# Side-chain replacements in a minibinder against a Bacillus ADP-ribosyltransferase

The target is an ADP-ribosyltransferase from Bacillus.

Target sequence: MVHDHKHKISDKEHVIHNDSQMRAERELAKKTNGRHVVTISSDVPDLNGIPPQPRPSGPLGEQSTIYYTDPSSGKLTHIWEDNPILPGGGRWKKL

Starting binder: SILDRLSGRRVSAIISVIRRLISGRMEMRNVVKELVEIIRRNPGLTIKEVLDVVREYMLKIYGAKKEDVEYTVDYLRPAIIREIKKLNQ

All structures and binding outcomes here are predicted, not measured.

## Tyr71 to Thr

Tyr71, in binder helix 4, rests against the target's Ile50, Leu86 and Pro87. What does the smaller Thr do?

Prediction: Computed affinity increases, and this mutant becomes the parent, the design on which further replacements are made. Thr keeps Ile50 and Leu86 but gives up Pro87. The aromatic ring may be bulkier than this patch prefers.

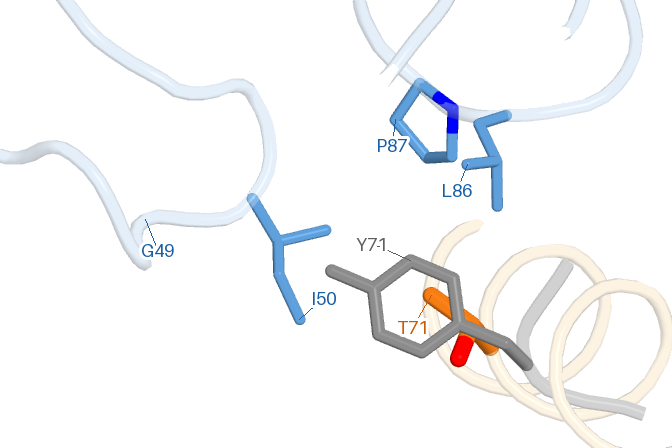
Tyr71 to Thr, with the old side chain gray, the new one orange, and target Gly49, Ile50, Leu86 and Pro87 blue. Dashes in these pictures mark polar contacts in a single prediction; the discussion ignores those that don't recur across predictions.

## Lys33 to Phe, Met58 to Leu, Thr71 to Ile

Binder Lys33 (helix 2) has no stable target contact, Met58 (helix 3) touches target Ile85, and Thr71 meets Ile50 and Leu86. How do Phe, Leu and Ile fare in their places?

Prediction: Modelled affinity increases, and all three replacements carry forward. Phe33 has no steady partner, Leu58 keeps Ile85, and Ile71 lies against Leu86 and Pro87. Branched hydrocarbons plausibly suit this nonpolar target loop, but no single replacement can be credited.

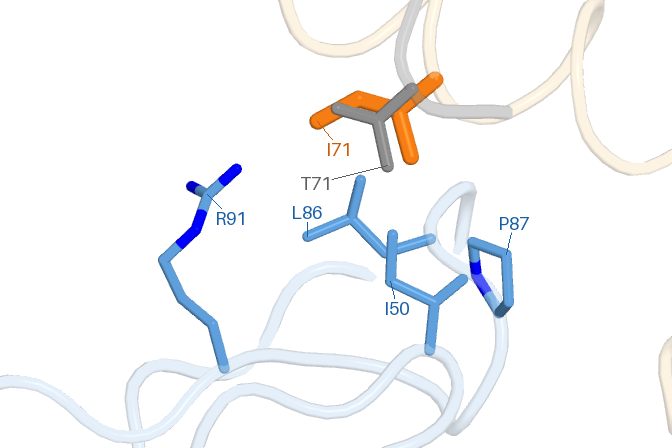
Thr71 to Ile beside target Ile50, Leu86, Pro87 and Arg91.

## Leu3 to Met

Leu3, in a loop near the binder's N-terminus, makes no lasting target contact. Does Met change anything?

Prediction: Expected affinity increases, making this mutant the parent. Met3 also stays off the target, although binder Ile22 gains contact with target Pro84. Any effect seems indirect, and the contacts do not show how it arises.

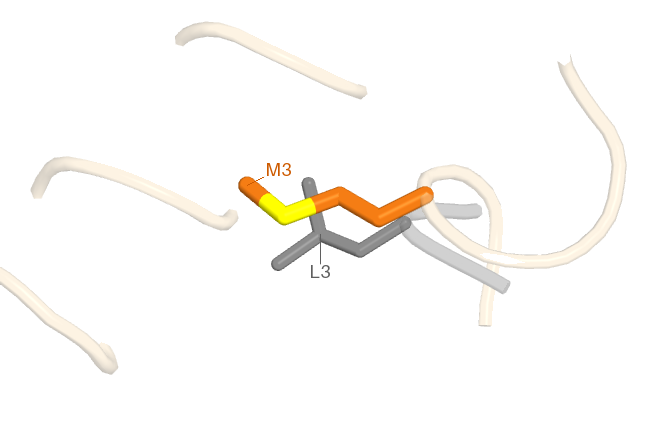
Leu3 to Met, with no target residue near enough to draw.

## Arg25 to Glu

The parent's loop residue Arg25 lies against target Gly58, Pro59, Glu62 and Pro84, forms salt bridges with Glu62 and Asp82, and hydrogen-bonds to the Gly89 backbone. What follows when Glu reverses its charge?

Prediction: Computed affinity decreases sharply, and the parent stays. Glu25 holds none of these contacts; binder Ile22 also loses Pro84, and binder Tyr75 loses Ile50. The target's two carboxylates probably repel a third.

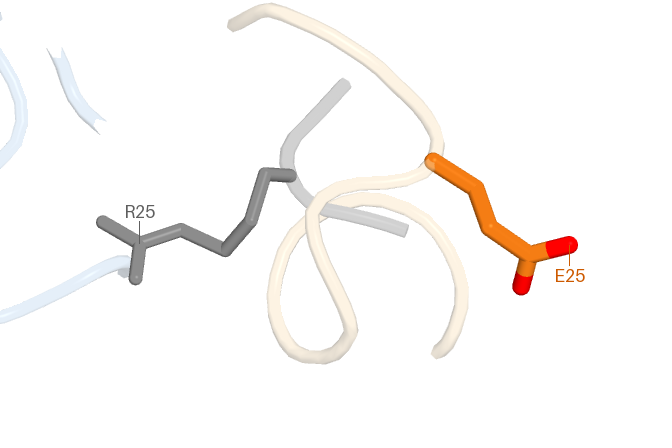
Arg25 to Glu, with the parent overlaid on the new pose and no target residue in drawing range.

## Asp68 to Thr

Asp68, in binder helix 4, hydrogen-bonds to target Asn83, touches Leu86 and forms a salt bridge with Arg91. How does Thr compare?

Prediction: There is a large decrease in expected affinity, so the parent is kept. The mutant cannot be placed reliably on the target. A neutral hydroxyl likely cannot replace a carboxylate that serves two polar partners.

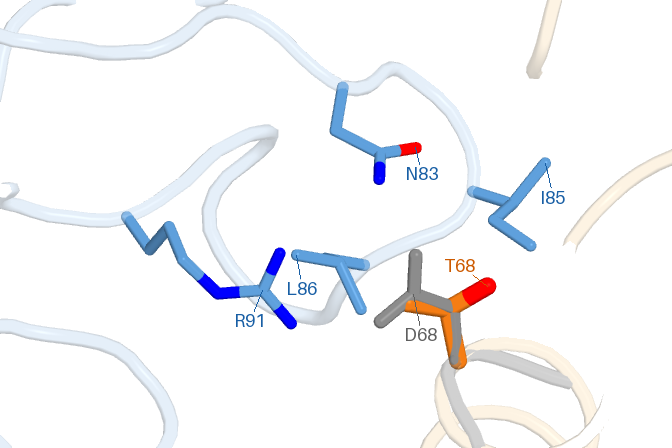
Asp68 to Thr, overlaid on the parent's pose beside target Asn83, Ile85, Leu86 and Arg91.

## Arg25 to Leu, Leu58 to Phe, Tyr75 to Val

Binder Arg25 bridges target Glu62 and Asp82, Leu58 touches Ile85, and Tyr75 (helix 4) covers Ile50 and Pro87. What do Leu, Phe and Val do together?

Prediction: Modelled affinity decreases steeply, and none is retained. No dependable pose emerges. Losing the salt bridges is a plausible cause, though the other replacements may contribute.

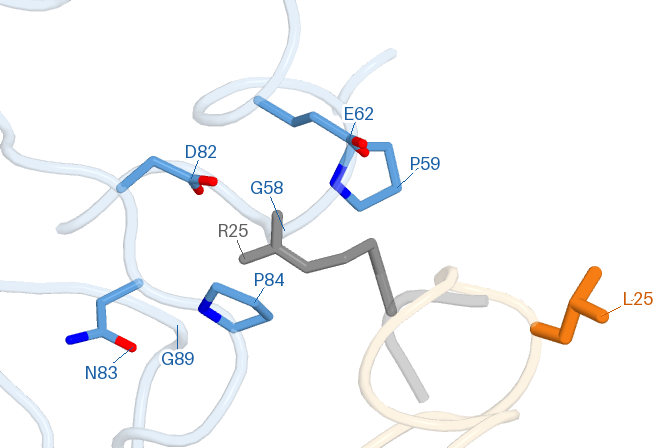
Arg25 to Leu, overlaid on the parent's pose near target Glu62, Asp82, Pro84 and Gly89.

## Tyr62 to Leu

Tyr62, in binder helix 3, leans on target Ile85. What happens with Leu there?

Prediction: The parent stands, because computed affinity decreases greatly. Leu62 makes no stable contact, binder Ile22 loses Pro84, and Arg25 loses Gly58 and Pro59. Leu may be too short to reach Ile85.

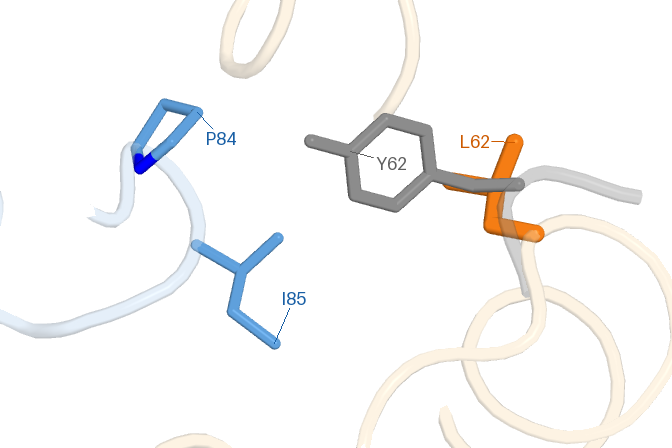
Tyr62 to Leu near target Pro84 and Ile85.

## Ile71 to Glu

Binder Ile71 sits against target Leu86 and Pro87. What is the effect of a charged Glu?

Prediction: Expected affinity is essentially unchanged, and the parent keeps Ile. Glu71 touches target Ile50 and Pro87 and forms a salt bridge with Arg91, while binder Tyr75 loses Ile50. The new charge pair may offset the lost packing.

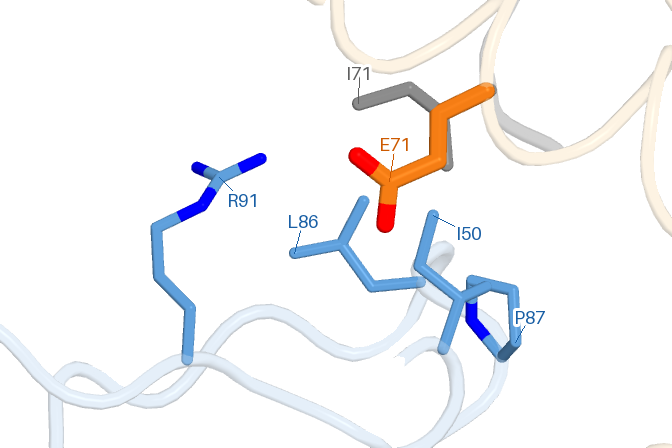
Ile71 to Glu among target Ile50, Leu86, Pro87 and Arg91.

## Phe33 to Asn, Arg41 to Lys, Ile71 to Tyr

Phe33 and Arg41, in binder helix 2, lack steady partners, while Ile71 meets target Leu86 and Pro87. How does a mutant with Asn, Lys and Tyr fare?

Prediction: Modelled affinity decreases markedly, and the set is dropped. Asn33 and Lys41 remain off the interface. Tyr71 adds target Ile50, but binder Ile22 loses Pro84 and Arg25 loses Gly58 and Pro59. A ring that unsettles contacts elsewhere would fit the first mutant's result, although Tyr is not isolated here.

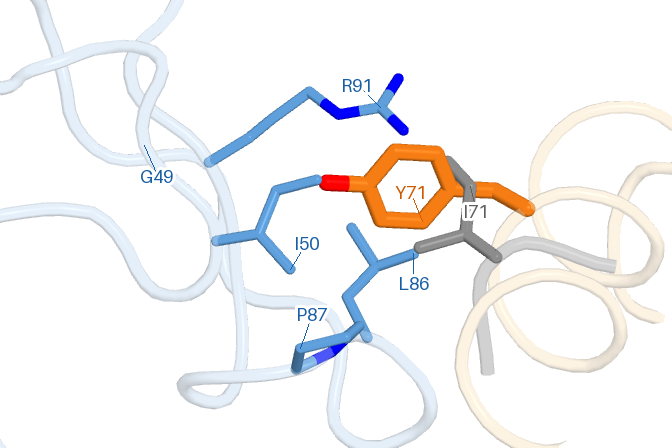
Ile71 to Tyr with target Gly49, Ile50, Leu86, Pro87 and Arg91.

## Asp68 to Ala

Binder Asp68 engages target Asn83, Leu86 and Arg91. What if it becomes Ala?

Prediction: Computed affinity decreases heavily, so Asp stays. As with Thr, no trustworthy pose is found, which suggests that the carboxylate itself matters.

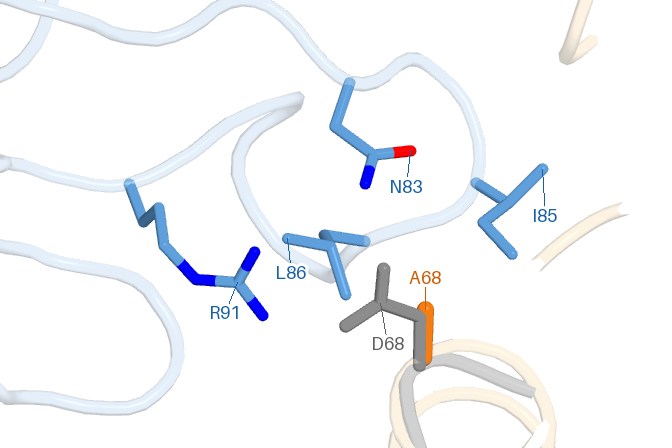
Asp68 to Ala, overlaid on the parent's pose beside target Asn83, Ile85, Leu86 and Arg91.

## Ile22 to Leu, Arg25 to Tyr, Tyr75 to Leu

Binder Ile22 (helix 1) touches target Pro84 and Ile85, Arg25 pairs with Glu62 and Asp82, and Tyr75 meets Ile50 and Pro87. What comes of Leu, Tyr and Leu at these positions?

Prediction: A large decrease in expected affinity leaves the parent in place. The binding geometry is too uncertain to read. Tyr cannot supply Arg's positive charge, which may explain part of the loss.

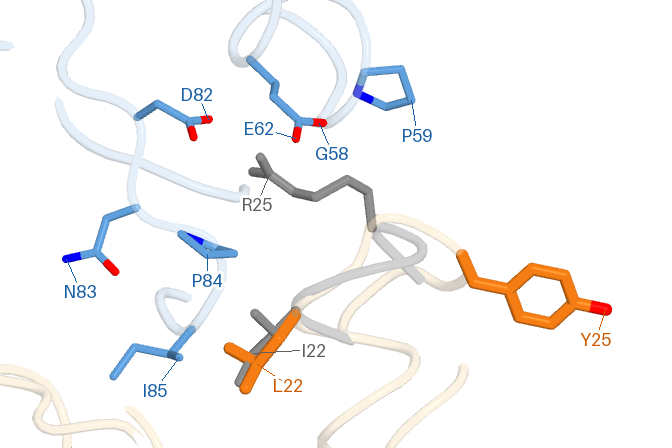
Arg25 to Tyr and Ile22 to Leu, overlaid on the parent's pose near target Glu62, Asp82, Pro84 and Ile85.

## Arg25 to Ala, Ala64 to Glu, Tyr75 to His

Binder Arg25 holds the target's acidic pair, loop residue Ala64 grazes target Ile85, and Tyr75 covers Ile50 and Pro87. How do Ala, Glu and His compare?

Prediction: Modelled affinity decreases strongly, and the mutant is set aside. The binder shifts, with neither Ala25 nor Glu64 in steady contact and His75 keeping only Pro87. Binder Ile22 loses both partners, and Ile71 loses Pro87. The missing Arg may release the pose, but the three effects cannot be separated.

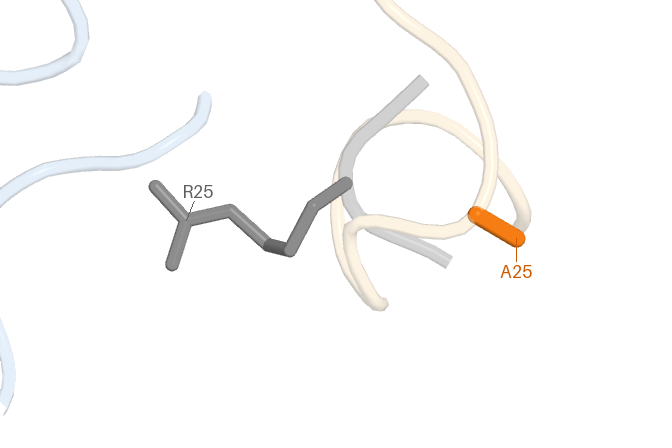
Arg25 to Ala, with the parent overlaid on the new pose and no target residue close enough to show.

## Thr72 to Leu

Thr72, in binder helix 4, hydrogen-bonds to the backbone of target Ile85. What does nonpolar Leu do here?

Prediction: Computed affinity decreases substantially, so Thr remains. Leu72 only brushes Ile85. Binder Ile71 gains Ile50, but Ile22 loses Pro84 and Arg25 loses Gly58 and Pro59. The lost hydrogen bond probably helps align the binder with the target loop.

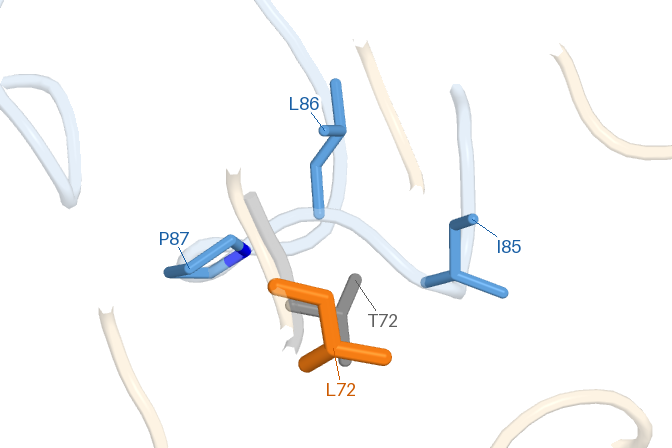
Thr72 to Leu beside target Ile85, Leu86 and Pro87.

## Ile71 to Asp

Binder Ile71 contacts target Leu86 and Pro87. How does Asp, one methylene shorter than Glu, fare?

Prediction: Expected affinity decreases sharply, and the parent is unchanged. Asp71 forms a salt bridge with target Arg91 but has no nonpolar packing. Binder Ile22 again loses Pro84, and Arg25 loses Gly58 and Pro59. Charge alone seems insufficient; Glu's extra carbon may let it both pack and pair.

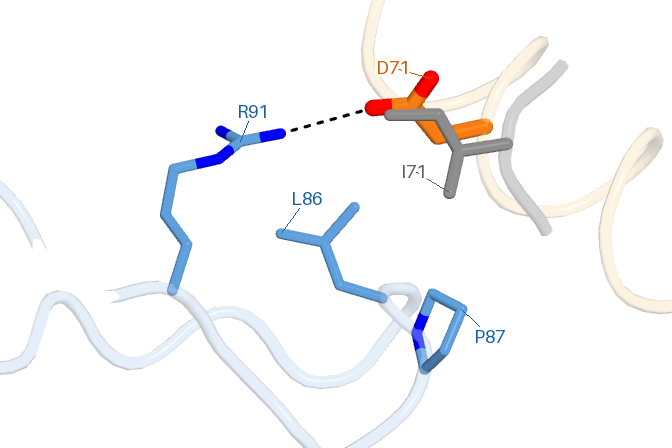
Ile71 to Asp near target Leu86, Pro87 and Arg91.

## Arg25 to Lys

Binder Arg25 links target Glu62, Asp82 and the Gly89 backbone. What happens with Lys, which is also positive?

Prediction: Modelled affinity shows a large decrease, and Arg is kept. Lys25 finds no stable partner, and binder Ile22 loses Pro84 and Ile85. The site appears to need the flat guanidinium group, which can hydrogen-bond across several spaced acceptors.

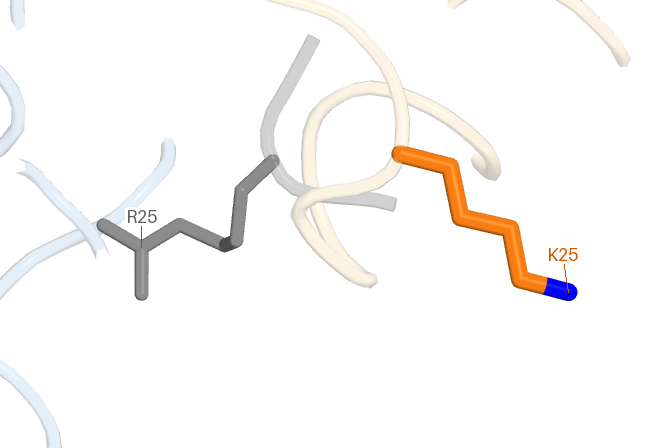
Arg25 to Lys, with the parent overlaid on the new pose and no target residue near enough to draw.

## Arg25 to Tyr, Leu58 to Tyr, Tyr62 to Phe

Binder Arg25 pairs with target Glu62 and Asp82, while Leu58 and Tyr62 share target Ile85. What results from Tyr, Tyr and Phe?

Prediction: Computed affinity decreases greatly, and the parent stays. Tyr58 and Phe62 still touch Ile85, but Tyr25 has no lasting contact. Binder Ile22 loses both partners, while Ile71 gains Ile50. This points to the loss of Arg without isolating it.

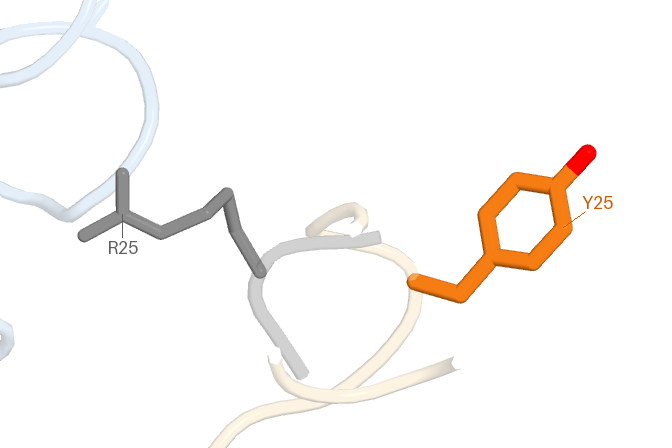
Arg25 to Tyr, with the parent overlaid on the new pose and no target residue in drawing range.

## What the target wants from a binder

The best design carries Leu3 to Met, Lys33 to Phe, Met58 to Leu and Tyr71 to Ile. Its predicted affinity is far above the starting binder's, and its interface is modelled with confidence.

Final binder: SIMDRLSGRRVSAIISVIRRLISGRMEMRNVVFELVEIIRRNPGLTIKEVLDVVREYLLKIYGAKKEDVEITVDYLRPAIIREIKKLNQ

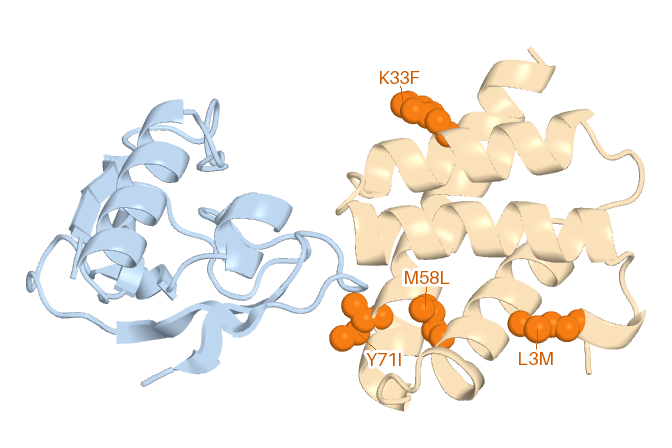
The final complex, with the target pale blue, the binder pale orange and side chains that differ from the start as orange spheres.

The predictions favor nonpolar cover for the target loop from Pro84 to Pro87. Binder Ile22, Leu58 and Tyr62 surround target Ile85, while binder Met28, Ile71 and Tyr75 meet target Pro87. Position 62 seems to need an aromatic ring's reach. Position 71 favors a medium-sized side chain that packs, such as Ile or Glu, over bulky Tyr or short, charged Asp.

They also favor three polar anchors on the binder: Arg25 for target Glu62, Asp82 and Gly89; Asp68 for Asn83 and Arg91; and Thr72 for the Ile85 backbone. Replacing these is the main thing to avoid, since every mutant that does so, even Arg25 to Lys, shows a large decrease in predicted affinity.